# Reading a nanobody's interface with a SWIM zinc finger protein

The binder covers a surface where short strands, their connecting loops and a small helix meet, offering acidic side chains, hydrophobic patches and exposed backbone. This surface belongs to a zinc finger SWIM domain-containing protein from Candidatus Nitrososphaera gargensis, and the sequence used may be just one domain of it.

Target: MRNKRKISSQDLLGMLKRIDRAYGIVELNEKEPVILETDQKEKLYKVRSMKDKDRFYNVDTDIKTCTCPDFNFRFLKCKHIIAAEFASGAAT

Starting nanobody (VHH): QVQLVESGGGSVQAGGSLRLSCAASGSTSNIHVTGWYRQAPGKQRELVAAINSDGIANYADFVKGRFTISRDNAKNTVYLQMNSLKPEDTAVYYCKANVLYYTGGNYLAAYWGQGTQVTVSS

Backbone model:
Amino acid sequence: MRNKRKISSQDLLGMLKRIDRAYGIVELNEKEPVILETDQKEKLYKVRSMKDKDRFYNVDTDIKTCTCPDFNFRFLKCKHIIAAEFASGAAT
Amino acid sequence: QVQLVESGGGSVQAGGSLRLSCAASGSTSNIHVTGWYRQAPGKQRELVAAINSDGIANYADFVKGRFTISRDNAKNTVYLQMNSLKPEDTAVYYCKANVLYYTGGNYLAAYWGQGTQVTVSS
């Protein structure tokens, strides 16, 4: 099936940047705990903000949501959701 | 704590329409996202659509414009309007709400409804 042609080149570039930043979070998680599983059954995580080391955002990898400003503004995957999905082995 | 009750399921012919309702009660002020899932026999449960508190929605690719999620804040109810139904839409449909709690550090809790059966015959 052909996907809709509503994805602009700016939207694609933004998604690629978010994927790249998510890899950075996963790499950091190998050195210190920045991705924390909080409910295995419900697929809930906390992912640390890269801008504020005292802040964690809440992630649901099942419904694909995050409490960060990026997700709440766009309602599309943020780097925190992507990072939690990579760390869980659920999807890429 | 939040309770979710789905309604509106039933049997229809292919090409028909159904409207599902997910009524929320309890501590509903902090619902972050509400979503509809479905599960057919022998298949994994899959996300159908989700809506946030501002009314912004997202849909699974298989929906292809046939379903619309909406909300009525006065009734604490989220709807799924299902049009152009196909036999492959036959499943139990579940409502899920993620609630954000601020006490004891911020965290999400997931609440599920009991499910409502949708059967689409050819």
């Amino acid at each position: 099936m052909r996907n809709k042609r509503k994805i602009s080149s700016q939207d694609l570039l933004g998604m690629l940047k978010r994927i790249d930043r998510a890899y950075g979070i996963v790499e950091l998680n190998e050195k210190e705990p920045v991705i924390l599983e909080t409910d295995q059954k419900e697929k809930l995580y906390k992912v640390r903000s890269m801008k504020d080391k005292d802040r964690f955002y809440n992630v649901d990898t099942d419904i694909k949501t995050c409490t960060c400003p990026d997700f709440n503004f766009r309602f599309l995957k943020c780097k925190h959701i992507i990072a939690a999905e990579f760390a869980s082995g659920a999807a890429t | 704590q939040v309770q979710l009750v789905e309604s509106g399921g039933g049997s229809v012919q292919a090409g028909g329409s159904l409207r599902l309702s997910c009524a929320a009660s309890g501590s509903t002020s902090n619902i972050h996202v509400t979503g509809w899932y479905r599960q057919a026999p022998g298949k994994q449960r899959e996300l159908v659509a989700a809506i946030n508190s501002d009314g912004i929605a997202n849909y699974a690719d298989f929906v292809k414009g046939r379903f619309t999620i909406s909300r009525d804040n006065a009734k604490n109810t989220v709807y799924l309007q299902m049009n152009s139904l196909k036999p492959e839409d036959t499943a139990v449909y579940y409502c899920k709400a993620n609630v954000l709690y601020y006490t004891g550090g911020n965290y999400l809790a997931a609440y599920w409804g009991q499910g409502t059966q949708v059967t689409v015959s050819s």

All structures and binding changes here come from computation, and no measurement confirms them. Numbering runs sequentially along each chain and follows no antibody scheme. Edits are always in the binder, and each variant is built from and compared with the reference, the best design so far.

## 1. N58R and G104P

Is it correct to say that the variant with N58R in CDR2 and G104P in CDR3 outperforms the starting design?

Result: Correct; it is predicted to outperform it and becomes the reference. Binder N58 hydrogen-bonds to the backbone of target F75. The longer arginine reaches the backbone of target I63 and K64 instead, while still lying against F75. Position 104 has no lasting contact either way. Arginine is the likelier contributor, but the edits are not separated here.

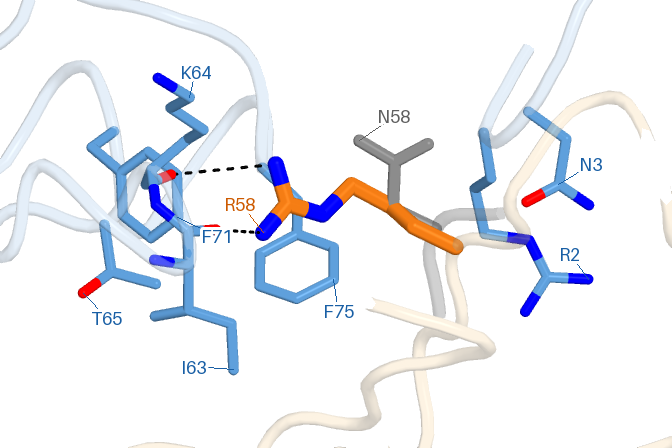
N58R near target I63, K64 and F75, with the old side chain gray, the new one orange and target residues blue. Here and below, any dashes link polar atoms that lie close in one sampled model; the discussion ignores those that don't recur across predictions.

## 2. A110K

Does binding survive A110K, in CDR3, intact?

Result: No, it is predicted to weaken, and the reference stays. Alanine rests against target E42. Lysine keeps that contact, bonds to E42's backbone, touches target L44 and forms salt bridges with target D60 and D62. However, binder W112 loses its hydrogen bond to E42. Binder K96 already pairs with both aspartates, so a second positive charge may add little.

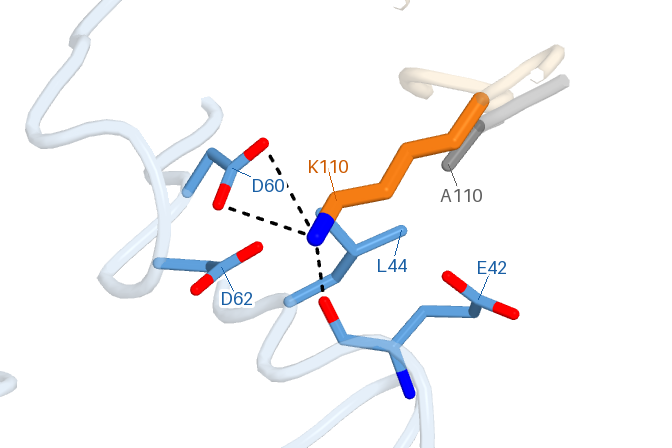
A110K with target E42, L44, D60 and D62.

## 3. H32S

Claim: the variant with H32S, in CDR1, is a better binder than the reference. Agree or disagree?

Result: Disagree; it is predicted to bind far worse and is dropped. Histidine lies against target T67 and hydrogen-bonds to target N72. With serine, the complex cannot be modelled reliably. Serine is probably too short to replace a ring that both fills space and bonds.

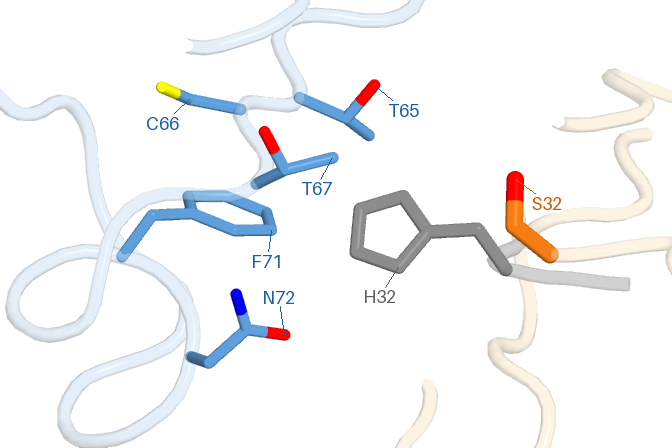
H32S near target T67, F71 and N72.

## 4. D54R

Characterise the binding outcome of D54R, in CDR2.

Result: Improved binding is predicted, and this variant becomes the reference. Aspartate has no stable partner, whereas arginine hydrogen-bonds to the backbone of target N72 and F73. Carbonyls at a helix end suit a long, positive donor, which may explain the gain. Binder H32 also gains a bond to the target C66 backbone, and binder N98 one to target T65.

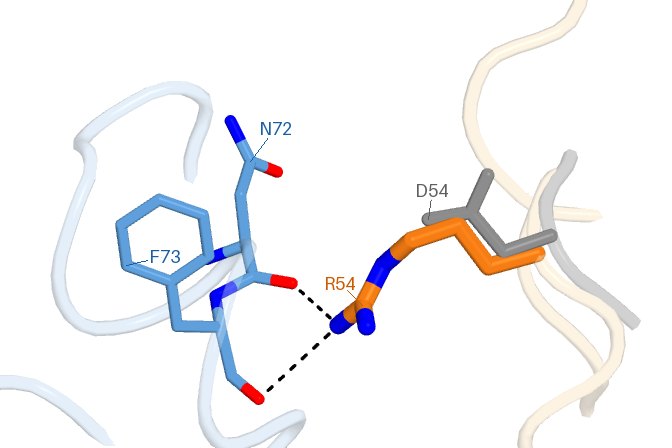
D54R with target N72 and F73.

## 5. H32Q and N106T

Should the variant with H32Q in CDR1 and N106T in CDR3 be considered a downgrade?

Result: Yes, a predicted downgrade, so neither edit is kept. Glutamine loses histidine's contacts with target C66 and T67. Threonine preserves the main-chain bond to target K46 and adds a hydrogen bond to target N58. The loss at position 32 seems the likelier cause, though neither edit is tested alone.

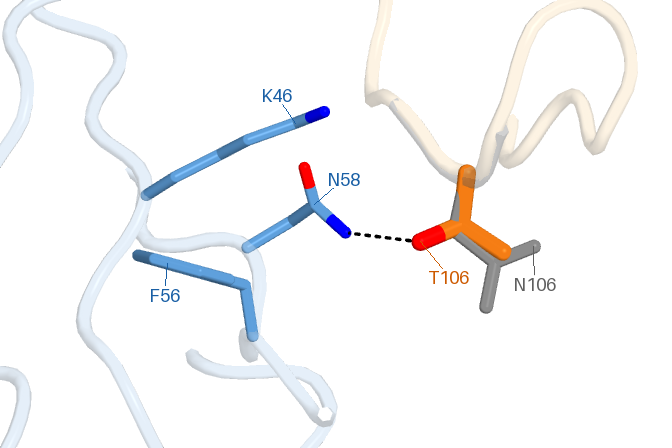
N106T with target K46, F56 and N58.

## 6. R58M

Could you say whether R58M, in CDR2, is a favourable edit?

Result: No, it is predicted to be highly unfavourable, and arginine stays. Methionine touches target I63 and F75 but cannot reproduce the bonds to the I63 and K64 backbone. Binder H32 and N98 also lose their bonds to target C66 and T65. Arginine's polar tip evidently supplies something that length and hydrophobicity do not.

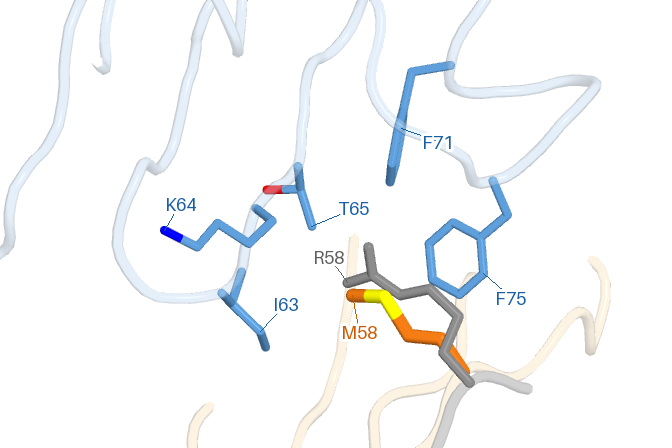
R58M near target I63, K64 and F75.

## 7. V33I

Is it correct to say that the variant with V33I, in CDR1, outperforms the reference?

Result: Incorrect; it is predicted to underperform and is set aside. Valine meets target I63, T65 and F75, while isoleucine keeps only the first two. Binder R58 also loses contact with F75, binder Y37 its packing against I63, and binder H32 its bond to target C66. The extra carbon may crowd a snug site.

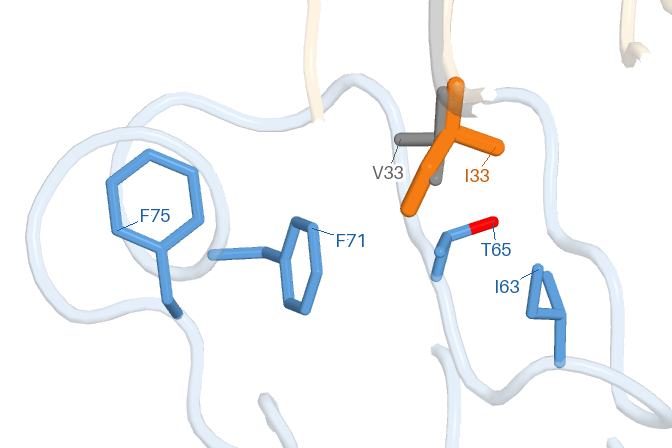
V33I among target I63, T65 and F75.

## 8. T34A and N98I

Does binding survive T34A in CDR1 and N98I in CDR3 intact?

Result: No, it is predicted to weaken sharply, and both edits are discarded. Binder T34 only grazes target I63, while binder N98 hydrogen-bonds to target D60 and T65. The variant has no dependable bound structure. Isoleucine cannot make those bonds, a plausible cause, but T34A could also disturb the binder's fold.

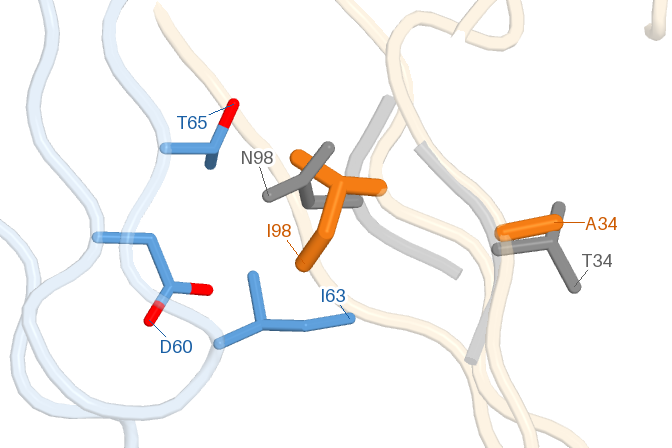
N98I and T34A near target D60, I63 and T65.

## 9. H32E

Claim: the variant with H32E, in CDR1, binds better than the reference. Agree or disagree?

Result: Disagree; predicted binding is far worse, so histidine remains. Glutamate holds neither the bond to the target C66 backbone nor the contact with target T67, and binder V33 parts from target I63. As with glutamine, a flexible polar chain seems a poor substitute for the ring.

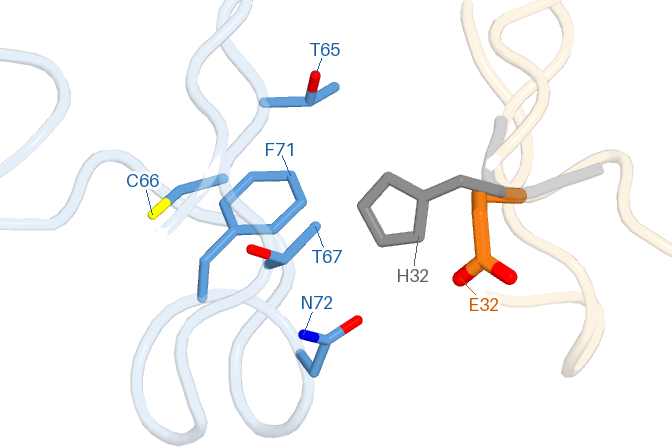
H32E near target C66, T67 and N72.

## 10. L108Y

Characterise the binding outcome of L108Y, in CDR3.

Result: Improved binding is predicted, making this variant the reference. Leucine touches target N58. Tyrosine keeps that contact, extends to target T67 and hydrogen-bonds to target T65. A broad ring with a hydroxyl appears to suit this polar surface, outweighing the loss of binder H32's bond to target C66 and binder V33's contact with target I63.

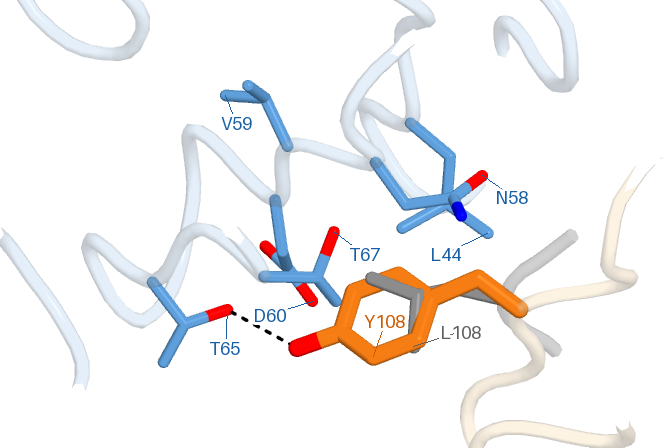
L108Y with target N58, T65 and T67.

## 11. G35S

We would like to know whether the variant with G35S, in CDR1, is a downgrade.

Result: Yes, a downgrade is predicted, and glycine is retained. Glycine scarcely reaches target I63. Serine presses against it, and binder Y108 gains contact with target L44, but binder Y37 loses its packing against I63. Even a small side chain may take up room that I63 needs.

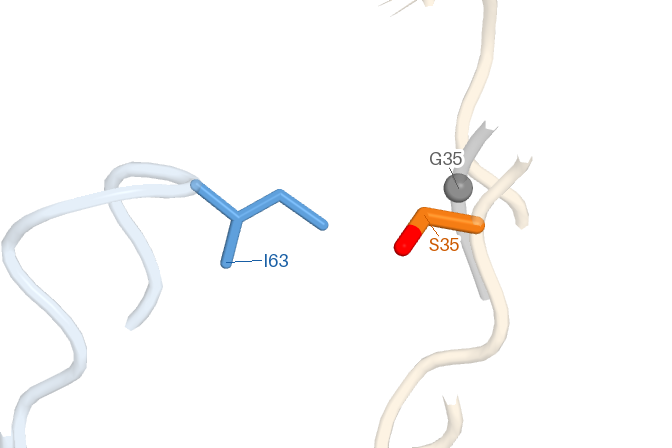
G35S beside target I63.

## 12. A57I

Is A57I, in CDR2, a favourable edit?

Result: No, it is predicted to be very unfavourable and is not kept. Alanine brushes target N3 and F75, and isoleucine only F75. Elsewhere, binder A50 separates from target I63, and binder R54 loses its bond to the target F73 backbone. Bulk may distort CDR2, though the residue's own contacts do not explain so large a drop.

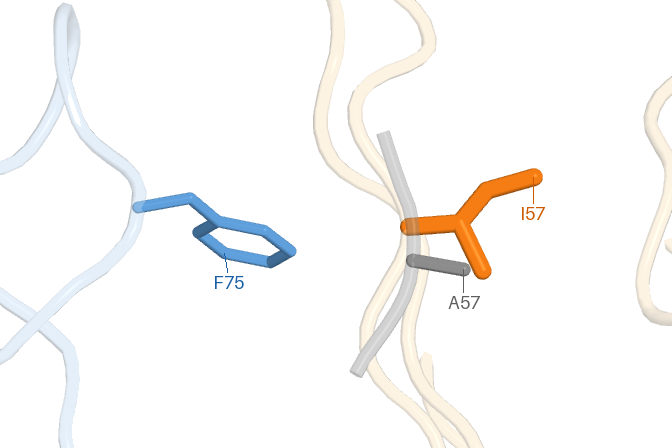
A57I near target F75.

## 13. H32Y and R58M

Is it correct to say that the variant with H32Y in CDR1 and R58M in CDR2 outperforms the reference?

Result: Incorrect; it is predicted to underperform by a wide margin, leaving the reference unchanged. In the reference, binder H32 contacts target T67, F71 and N72, while binder R58 touches target M1 and F75 and bonds to the I63 and K64 backbone. No trustworthy placement emerges for the variant. R58M alone is already costly, so tyrosine's share is unknown.

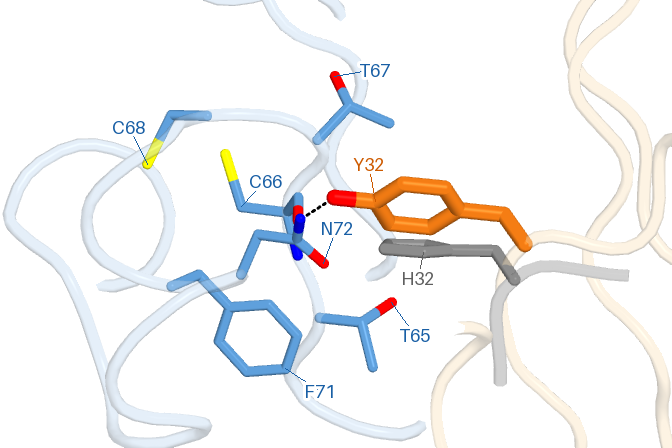
H32Y near target T67, F71 and N72.

## 14. Y108R

Does binding survive Y108R, in CDR3, intact?

Result: No, it is predicted to weaken greatly, so tyrosine stays. Arginine keeps none of the contacts with target N58, T65 and T67, and the binder shifts. Binder R54 gains packing against target F73, but binder H32 loses its bond to target N72, and binder Y37 and A50 their packing against target D62 and I63. Since leucine and tyrosine both fit, this position probably needs uncharged bulk.

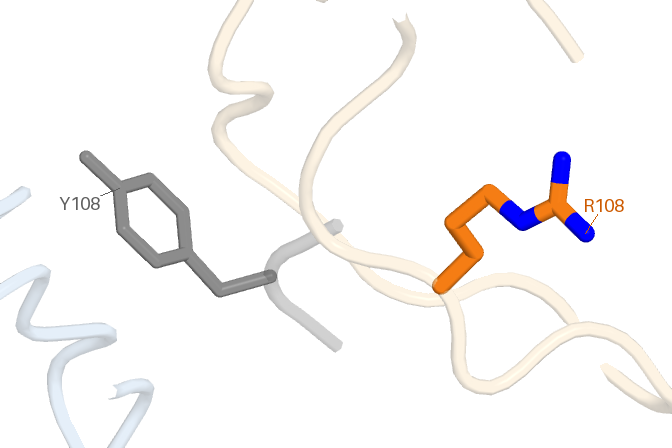
Y108R with the old binder laid onto the new pose and no target residue close enough to draw.

## 15. Y59K and N98G

Claim: the variant with Y59K in CDR2 and N98G in CDR3 is the better binder. Agree or disagree?

Result: Disagree; it is predicted to bind far worse and is abandoned. Binder Y59 only skims target M1 and R2, whereas binder N98 sits against target D60 and hydrogen-bonds to it. The variant's binding position is unresolved. This again points to N98, though both replacements of it come with another edit.

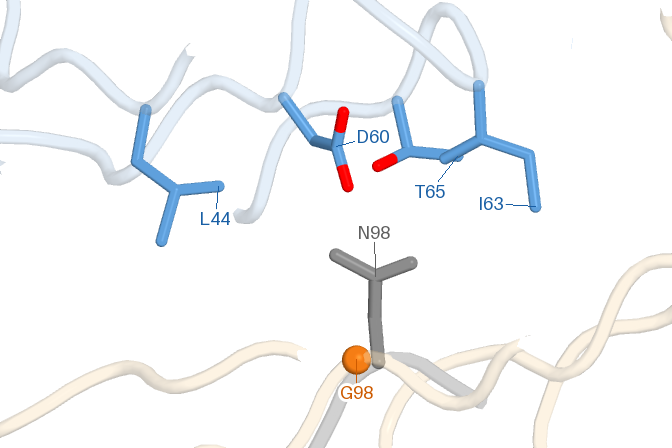
N98G near target D60 and T65.

## 16. N52R

Characterise the binding outcome of N52R, in CDR2.

Result: Severely impaired binding is predicted, and the reference stands. Arginine keeps asparagine's contact with target F75 and adds a bond to the target N72 backbone, but binder R54 loses its bonds to both N72 and F73. The two arginines probably compete for the same helix end.

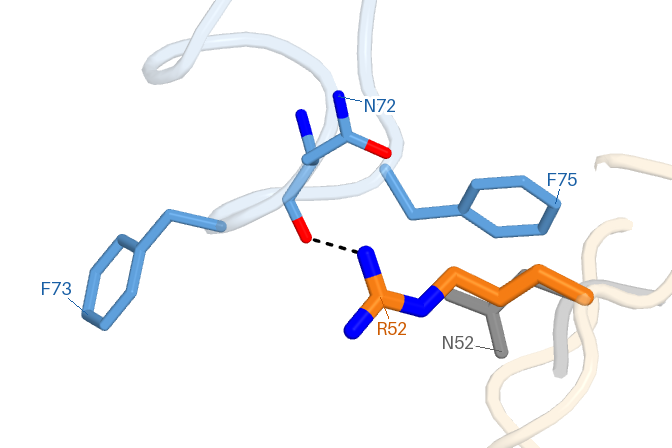
N52R with target N72, F73 and F75.

## 17. V33T

Should the variant with V33T, in CDR1, be considered a downgrade?

Result: Yes, a predicted downgrade, and valine is kept. Both residues touch target T65 and F75, and binder H32 even regains its bond to the target C66 backbone, so the contacts do not explain the loss. Threonine has valine's shape, and burying its hydroxyl may be the cost.

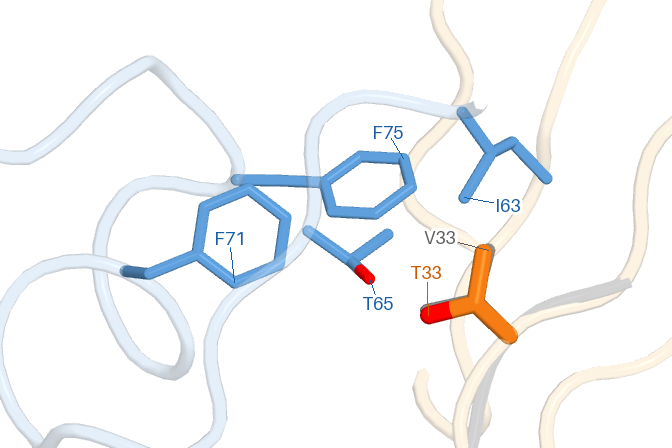
V33T near target T65 and F75.

## 18. A50W and L100T

Could you say whether A50W in CDR2 with L100T in CDR3 is a favourable pair of edits?

Result: No, the pair is predicted to be strongly unfavourable and is dropped. Tryptophan trades alanine's contact with target I63 for T65 and F71, while threonine largely gives up leucine's contact with target T67. Binder R58 and N106 gain hydrogen bonds, but binder H32, V33 and R54 lose contacts with target F71, F75 and F73 respectively. Crowding at position 50, lost packing at 100, or both may be responsible.

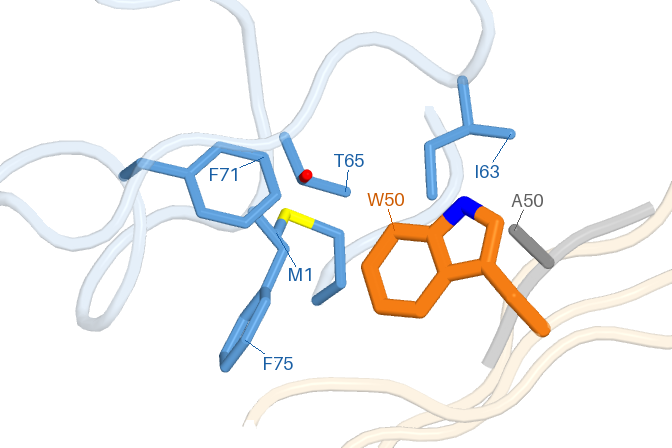
A50W among target I63, T65, F71 and F75.

## What the target wants from a binder

The best design is variant 10, carrying N58R, G104P, D54R and L108Y. It has a confidently modelled interface and is predicted to bind far better than the start.

Final sequence: QVQLVESGGGSVQAGGSLRLSCAASGSTSNIHVTGWYRQAPGKQRELVAAINSRGIARYADFVKGRFTISRDNAKNTVYLQMNSLKPEDTAVYYCKANVLYYTPGNYYAAYWGQGTQVTVSS

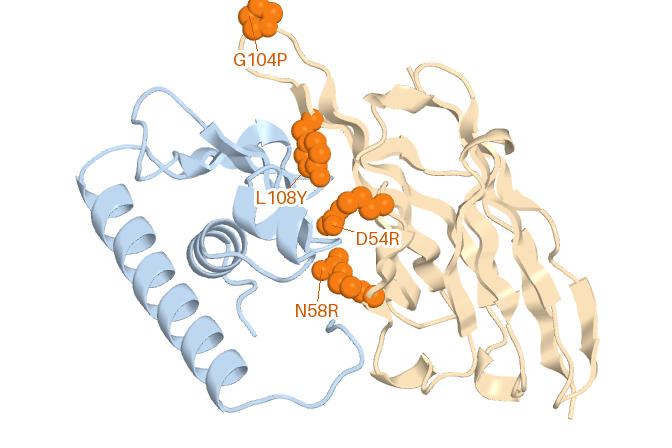
The whole final complex, with the target pale blue, the binder pale orange and side chains that differ from the start as orange spheres.

The predictions favor long hydrogen-bond donors facing exposed target backbone: binder R58 for target I63 and K64, and binder R54 for target N72 and F73. They favor rings flanking target T67, with histidine at binder position 32 and tyrosine at 108. Target D60 and D62 are served by binder K96, N98 and Y37, although none of these is tested alone.

Around target I63 and F75, the predictions favor a close fit from small residues, with binder V33, G35, A57 and probably A50 left as they are. They disfavor extra bulk there, a hydroxyl at 33, a purely hydrophobic side chain at 58, and positive charge at 52, 108 or 110. A new contact tends to help when the main anchors around it stay in place.